Designing a nanobody against a recombinase catalytic domain

The starting design is a 117-residue nanobody modelled against strands, helices and a loop of a resolvase/invertase-type recombinase catalytic domain-containing protein from Pseudonocardiaceae. All structures and outcomes here are computed, and none has been checked by experiment.

Target sequence: MSNLKPLAYGYLRLSPEIDDGTVRVIELKVKQHAEALGYEFATYFYEDGSGCFSAWNELLTEVQRADAHHVIVPSLDHLTSHPILRLSLLQRAQEAKVEVHELSDE

Starting design: EVQLVESGGGLVQPGGSLRLSCVGSGRTSSIRIMGWYRQAPGQEPEFLARIADNGRTRYADSVKGRFTISRDLAKSTVYLQMDYLKPEDTAVYYCNAFVFGRGGRAWGQGTQVTVSS

Backbone model:
Amino acid sequence: MSNLKPLAYGYLRLSPEIDDGTVRVIELKVKQHAEALGYEFATYFYEDGSGCFSAWNELLTEVQRADAHHVIVPSLDHLTSHPILRLSLLQRAQEAKVEVHELSDE
Amino acid sequence: EVQLVESGGGLVQPGGSLRLSCVGSGRTSSIRIMGWYRQAPGQEPEFLARIADNGRTRYADSVKGRFTISRDLAKSTVYLQMDYLKPEDTAVYYCNAFVFGRGGRAWGQGTQVTVSS
Repeated sequence: MSNLKPLAYGYLRLSPEIDDGTVRVIELKVKQHAEALGYEFATYFYEDGSGCFSAWNELLTEVQRADAHHVIVPSLDHLTSHPILRLSLLQRAQEAKVEVHELSDE
Repeated sequence: EVQLVESGGGLVQPGGSLRLSCVGSGRTSSIRIMGWYRQAPGQEPEFLARIADNGRTRYADSVKGRFTISRDLAKSTVYLQMDYLKPEDTAVYYCNAFVFGRGGRAWGQGTQVTVSS
């Protein structure tokens, strides 16, 4: 019998200087958060450094392909720290029927 | 999706040198970081060095000054030049890649380096 839990994906922006141990901790927290919300965790998408959104765009395409609606980020700074651009990127997610969840779920 | 194959390991005397190679295949255009780890029997894996596609490198303090990482992005190949080898460098050496976009970590099968007289 199949499990019908909604899928969730992770999105992380990493710099080349971040150590692997820190990445593993963040990855675990993201996956655990998805599972705590009742989702089945699919996989991670990784963005390099700053100024790049190709992985974000690939993620939105994959989420729509999989008929999924949930993305977990460690914080919205992983998407961008630029406030106007952040609103634009979140609007694109909303138009794709994607809800973005932060680890600090205030 | 990404496979890594190490080569260049073997037996070397203390003070000697070896050059390890790691060749990537598959979805190699998404590889942004390549690096090296090692593991001696009964020990935790140890990070040694990594190189990003922009050429920035990072080394563990234990090998800084003796090991040099370099790469050939056209062939998705990374090298580890190991100089002034000591018996404590004896381990299985693993190549590693970090794949951006839809990705994760890829590991090679390892190559044995033995430093002994």

Numbering runs sequentially along each chain, without an antibody scheme. The binder's CDR3 lies along a target strand, where binder G101 forms a backbone hydrogen bond with target Y46. Around it, binder arginines pair with the target's acidic E17, D20, E27, D48 and E62. Each trial mutates the running best binder, initially this design.

Trial 1 changes F to L at position 98, V to A at 99 and R to K at 102, all in CDR3. F98 rests on target L14 and Y46, V99 grazes Y46, and R102 lies across target T43 and F45, pairing with E62. Is this bad news for modelled binding?

Prediction: No, it is good news, and all three mutations are kept. L98 adds target V23 to its contacts, K102 retains the salt bridge, and binder Y37 gains a hydrogen bond to target D20, though binder F100 loses much of its packing. Smaller side chains may let the loop settle differently, but no single mutation can be credited.

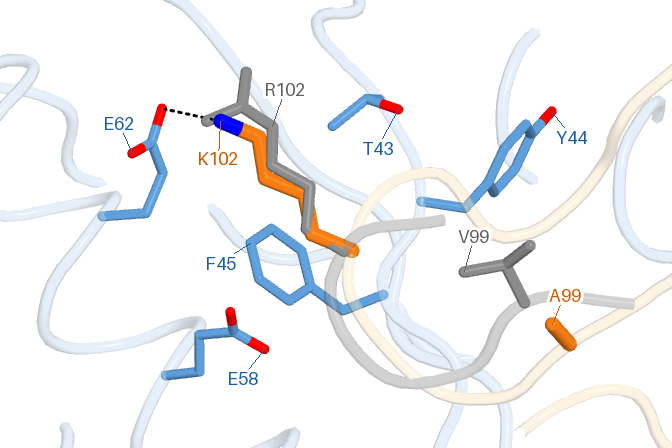
R to K at 102 and V to A at 99, with old side chains gray, new ones orange, and target residues, including F45 and E62, blue. These views use one predicted model apiece and draw its polar contacts as dashes; a bond that most other predictions lack is treated as absent in the text.

Trial 2 changes A to L at position 99, where alanine only brushes target L14 and Y46. Should we expect a stronger or weaker binder than the running best?

Prediction: Much weaker, so alanine stays. Leucine merely grazes target Y46, while binder R32 and I33 lose their packing on target L14 and D20. The extra bulk may shift the loop, though the contacts hardly explain so large a drop.

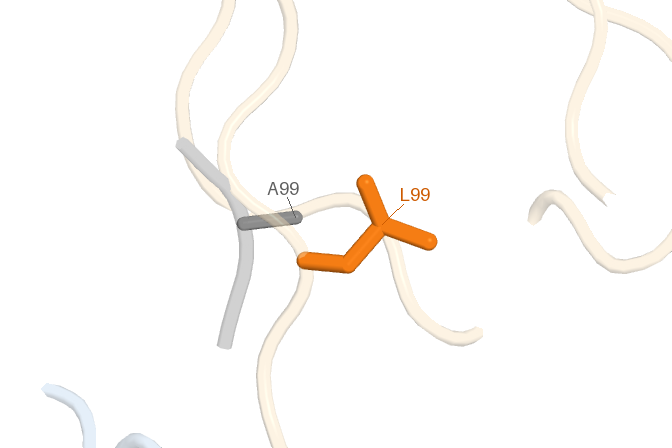
A to L at 99, with no target residue near enough to draw.

Trial 3 changes R to S at position 58 in CDR2 and G to R at 104 in CDR3. R58 forms a salt bridge with target D19, and G104 skims target Y46. What would you expect?

Prediction: Expect far weaker binding, and neither mutation is kept. The binder cannot be placed reliably on the target. Losing a charge pair or crowding the glycine's position could each be responsible.

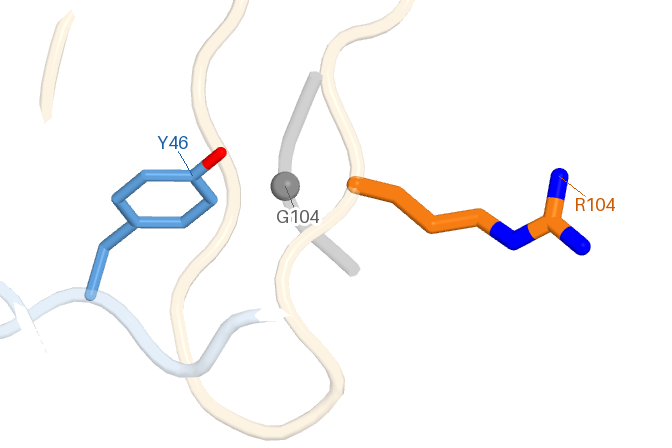
G to R at 104 beside target Y46.

Trial 4 changes T to I at position 28 in CDR1 and F to L at 100. T28 has no lasting target contact, and F100 leans on target D48. Does this bode ill for modelled binding?

Prediction: No, it improves, and both mutations carry forward. L100 lies against target E47 and D48, and binder R56 gains a salt bridge with target E17. I28 still makes no steady contact, so the leucine's fit seems the likelier cause, although it is not tested alone.

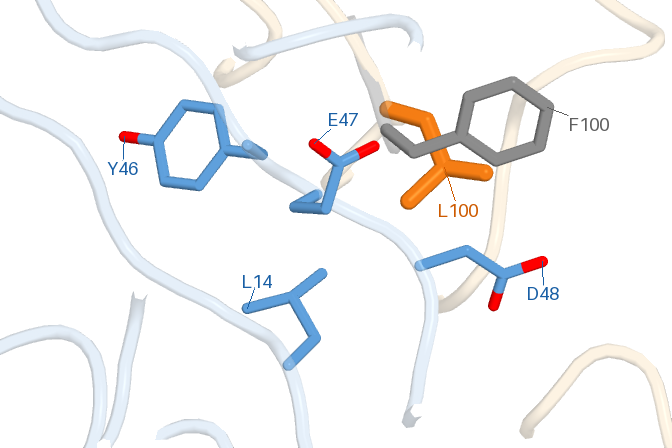
F to L at 100 among target L14, Y46, E47 and D48.

Trial 5 changes I to Y at position 33 in CDR1, where isoleucine touches target I18. Is the expected binding stronger or weaker?

Prediction: Much stronger, making this the running best. Y33 sits against target D20 and hydrogen-bonds to it, while binder Y37 loses its hydrogen bond to target R24. A ring tipped with a hydroxyl probably suits this acidic spot better than a purely hydrophobic side chain.

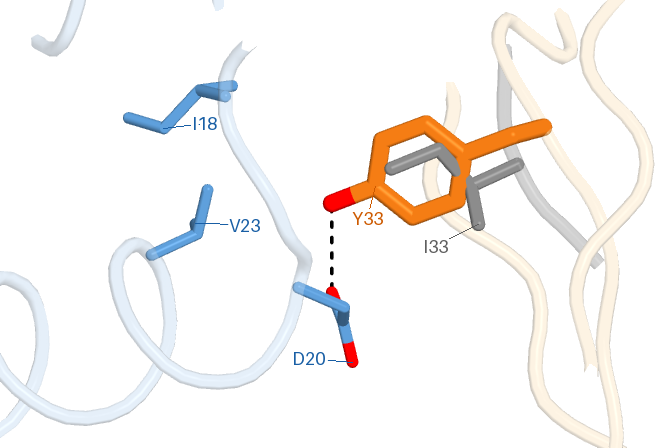
I to Y at 33 near target I18, D20 and V23.

Trial 6 changes R to N at position 105 in CDR3. The arginine forms salt bridges with target D20 and E27 and lies against target R24 despite their like charge. What would you expect from this swap?

Prediction: Expect much weaker binding, so arginine remains. N105 hydrogen-bonds to target E27 and touches Y46, but the salt bridges vanish and binder Y33 lets go of target D20. A short, neutral amide probably cannot span these acids.

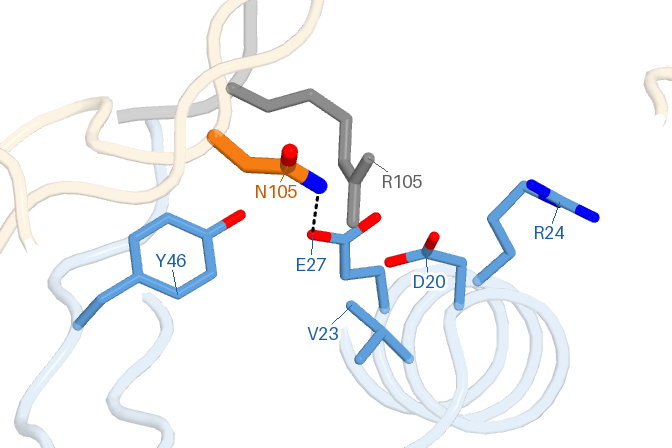
R to N at 105 near target D20, E27 and Y46.

Trial 7 changes R to E at position 32 in CDR1 and L to F at 98. Both old residues contact target L14, and L98 also meets target Y46. Is this bad news in the model?

Prediction: Yes, very bad, and both mutations are dropped. F98 keeps the leucine's partners, but E32 puts a negative charge near target D48, and binder Y33 and Y37 lose their hydrogen bonds to target D20. Repulsion is a plausible cause, though the larger ring may contribute.

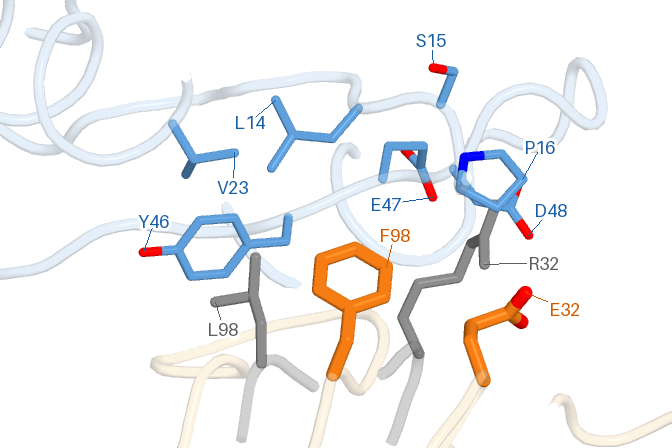
L to F at 98 and R to E at 32 near target L14, Y46 and D48.

Trial 8 changes R to Y at position 27, Y to S at 33 and R to E at 105. R27 grazes target E58, Y33 bonds to target D20, and R105 bridges target D20 and E27. Would the modelled variant bind more strongly or more weakly?

Prediction: Far more weakly, so the running best stands. No dependable pose emerges. Glutamate among the target's acids likely repels them, and serine may be too short to replace tyrosine.

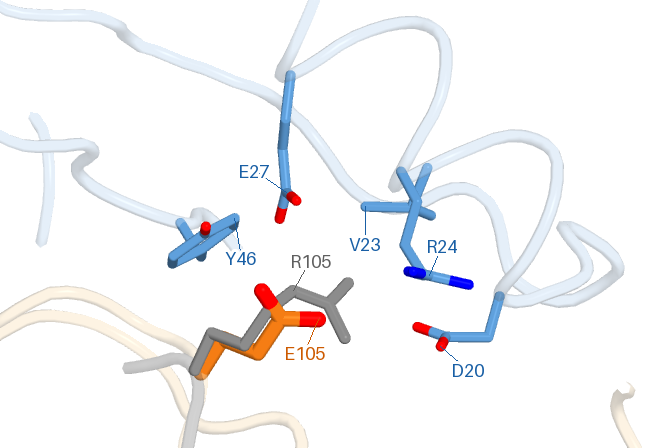
R to E at 105, laid onto the earlier design's pose, near target D20, R24 and E27.

Trial 9 changes R to Y at position 58 and K to L at 102. R58 now hydrogen-bonds to the backbone of target E17, while K102 covers target T43 and F45 and pairs with E62. What should happen to binding?

Prediction: Expect a steep fall, and the variant is discarded. Its placement is too uncertain to read contacts from. Both mutations remove positive charge facing an acidic surface, which may explain the loss.

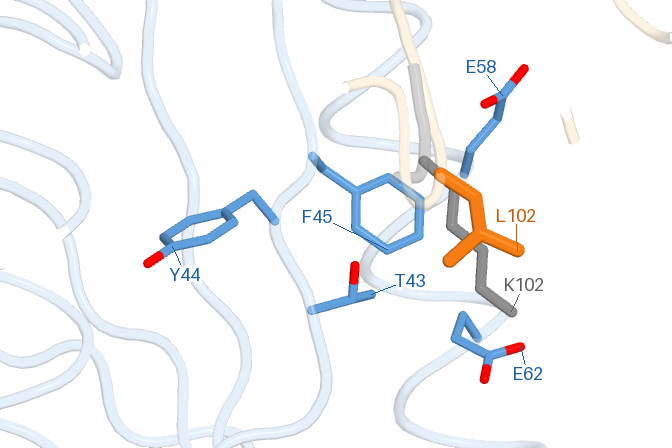
K to L at 102 near target T43, F45 and E62.

Trial 10 changes R to E at position 27, Y to W at 33 and K to R at 102. The old residues respectively brush target E58, bond to D20 and pair with E62. Is this bad news for computed binding?

Prediction: Yes, it is plainly weaker, and nothing is kept. W33 still bonds to target D20 and adds I18 and V23, R102 retains the salt bridge, and E27 has no steady partner. These contacts leave the decline unexplained.

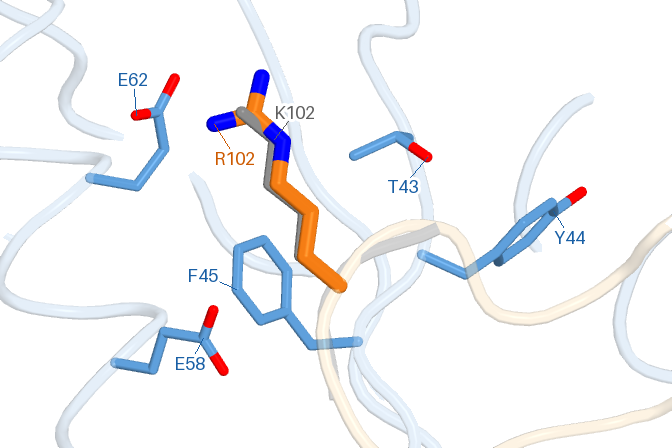
K to R at 102 near target F45, E58 and E62.

Trial 11 changes R to K at both positions 58 and 105. The first arginine bonds to the backbone of target E17, and the second bridges target D20 and E27. Do you expect a stronger or weaker binder?

Prediction: Much weaker, so both arginines stay. K58 touches target E17 without the hydrogen bond, and K105 pairs with target E27 but no longer with D20. Charge alone seems insufficient, perhaps because arginine's broad tip can bond in more directions.

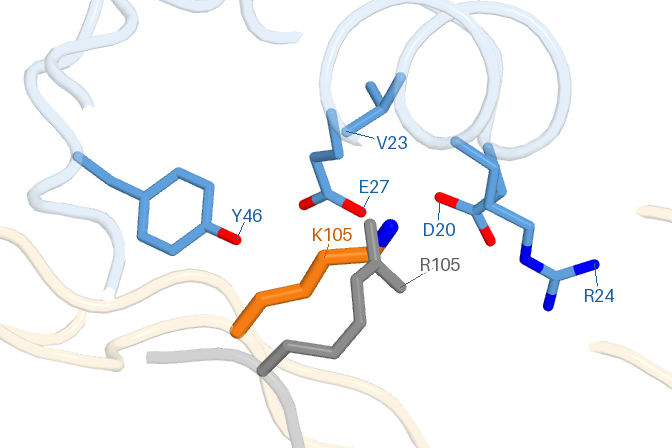
R to K at 105 near target D20, V23 and E27.

Trial 12 changes R to F at position 58, A to G at 99 and G to R at 104. R58 holds the backbone of target E17, while the others lightly touch target Y46. What would you expect of this combination?

Prediction: Expect far weaker binding, leaving the running best unchanged. The model finds no convincing pose. Phenylalanine's side chain cannot donate a hydrogen bond, and moving a glycine may reshape CDR3, but these effects cannot be separated.

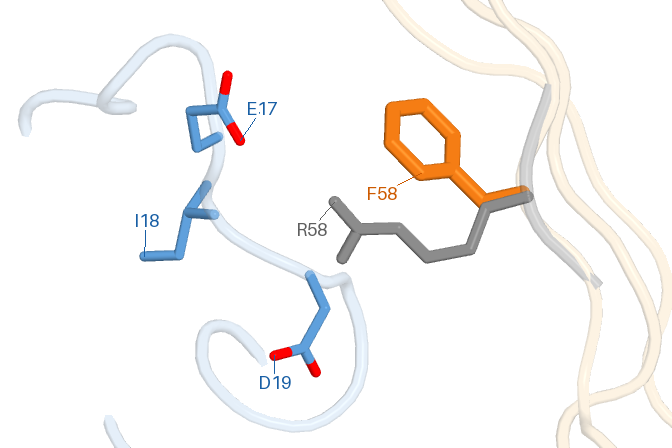
R to F at 58, laid onto the earlier design's pose, near target E17, I18 and D19.

Trial 13 changes L to F at position 100 and G to S at 104. L100 rests on target E47 and D48, and G104 skims target Y46. Does this spell trouble for predicted binding?

Prediction: Yes, a large loss, and neither mutation survives. The binder's position is unresolved. Every variant replacing G104 shares this result, suggesting that the loop needs glycine's small size or flexibility, although each carries other mutations.

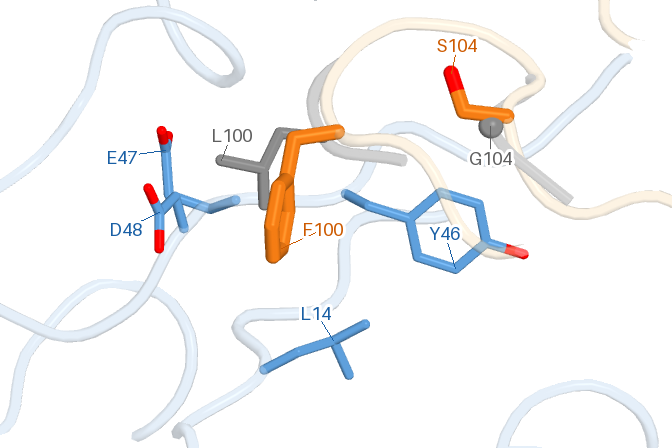
L to F at 100 and G to S at 104 near target Y46, E47 and D48.

Trial 14 changes R to F at position 105, the partner of target D20 and E27. Is the modelled binding stronger or weaker?

Prediction: Far weaker, so the mutation is rejected. The ring lies against target D20, V23 and Y46, and binder R50 picks up a salt bridge to D20. These gains apparently cannot replace the charge pairing of binder R105.

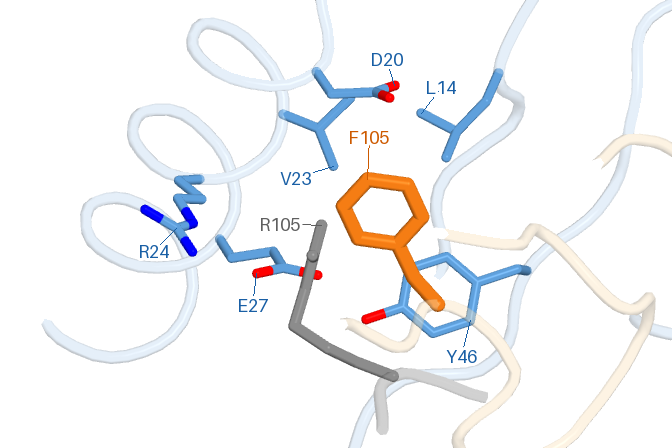
R to F at 105 near target D20, V23 and Y46.

Trial 15 changes L to F at position 100, which touches target E47 and D48, and R to K at 105, which bridges target D20 and E27. What would you expect here?

Prediction: Expect much weaker binding, and both are set aside. F100 keeps the leucine's partners, while K105 again pairs with target E27 and misses D20. That recurring loss points to the lysine without isolating it.

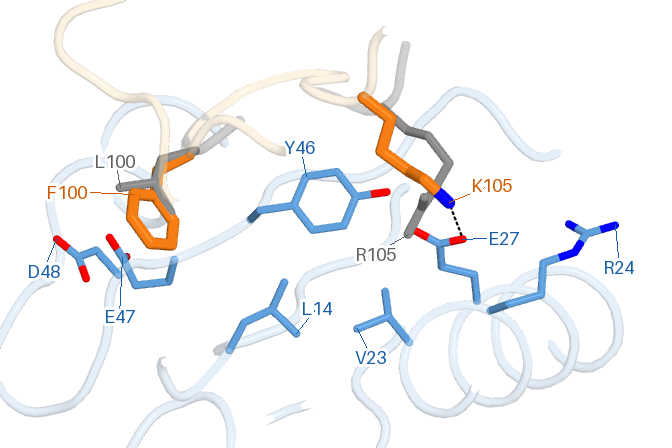
R to K at 105 and L to F at 100 near target E27, Y46, E47 and D48.

Trial 16 changes R to W at position 105, where arginine lies along target R24 and pairs with D20 and E27. Is that bad news for modelled binding?

Prediction: Yes, it falls sharply, and arginine is retained. W105 touches target V23 and hydrogen-bonds to E27, while binder Y37 and W107 lose their packing on target R24. A bulky, neutral donor seems a poor substitute for a charged one.

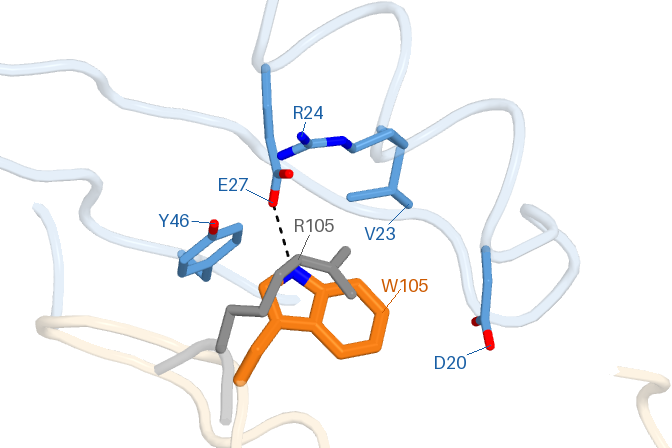
R to W at 105 near target V23, R24 and E27.

The overall best comes from trial 5 and is predicted to bind far better than the start, with a confidently modelled interface. It carries the new residues I28, Y33, L98, A99, L100 and K102.

Final design: EVQLVESGGGLVQPGGSLRLSCVGSGRISSIRYMGWYRQAPGQEPEFLARIADNGRTRYADSVKGRFTISRDLAKSTVYLQMDYLKPEDTAVYYCNALALGKGGRAWGQGTQVTVSS

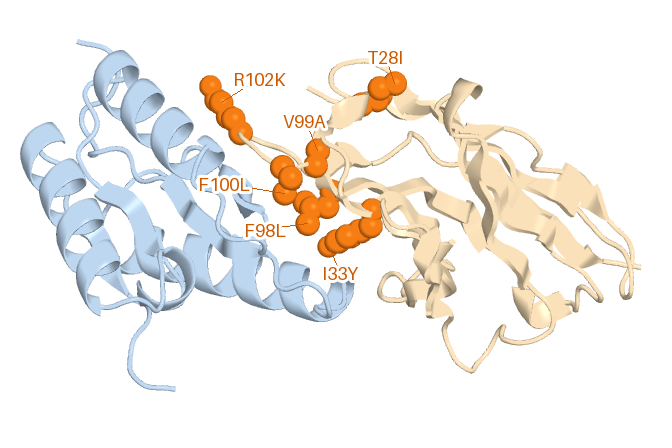
The final complex, with the target pale blue, the binder pale orange and side chains that differ from the start as orange spheres.

The predictions favor a binder that meets this target's acids with well-placed positive charges and hydrogen-bond donors. The clearest preferences are arginine at 105, spanning target D20 and E27, and tyrosine at 33, which joins binder Y37 in bonding to D20. Binder R56 and R58 hold target E17, and binder K102 pairs with target E62.

Along the strands, the favored binder has leucine at 98 against target L14 and Y46, leucine at 100 against target E47 and D48, and glycines at 101 and 103 bonding to the backbone of target Y46 and Y44. The predictions argue against replacing binder R105 or enlarging A99. Less certainly, since these mutations come in combinations, they also discourage replacing binder R58 or G104, removing the charge at 102, or putting an acid at 32.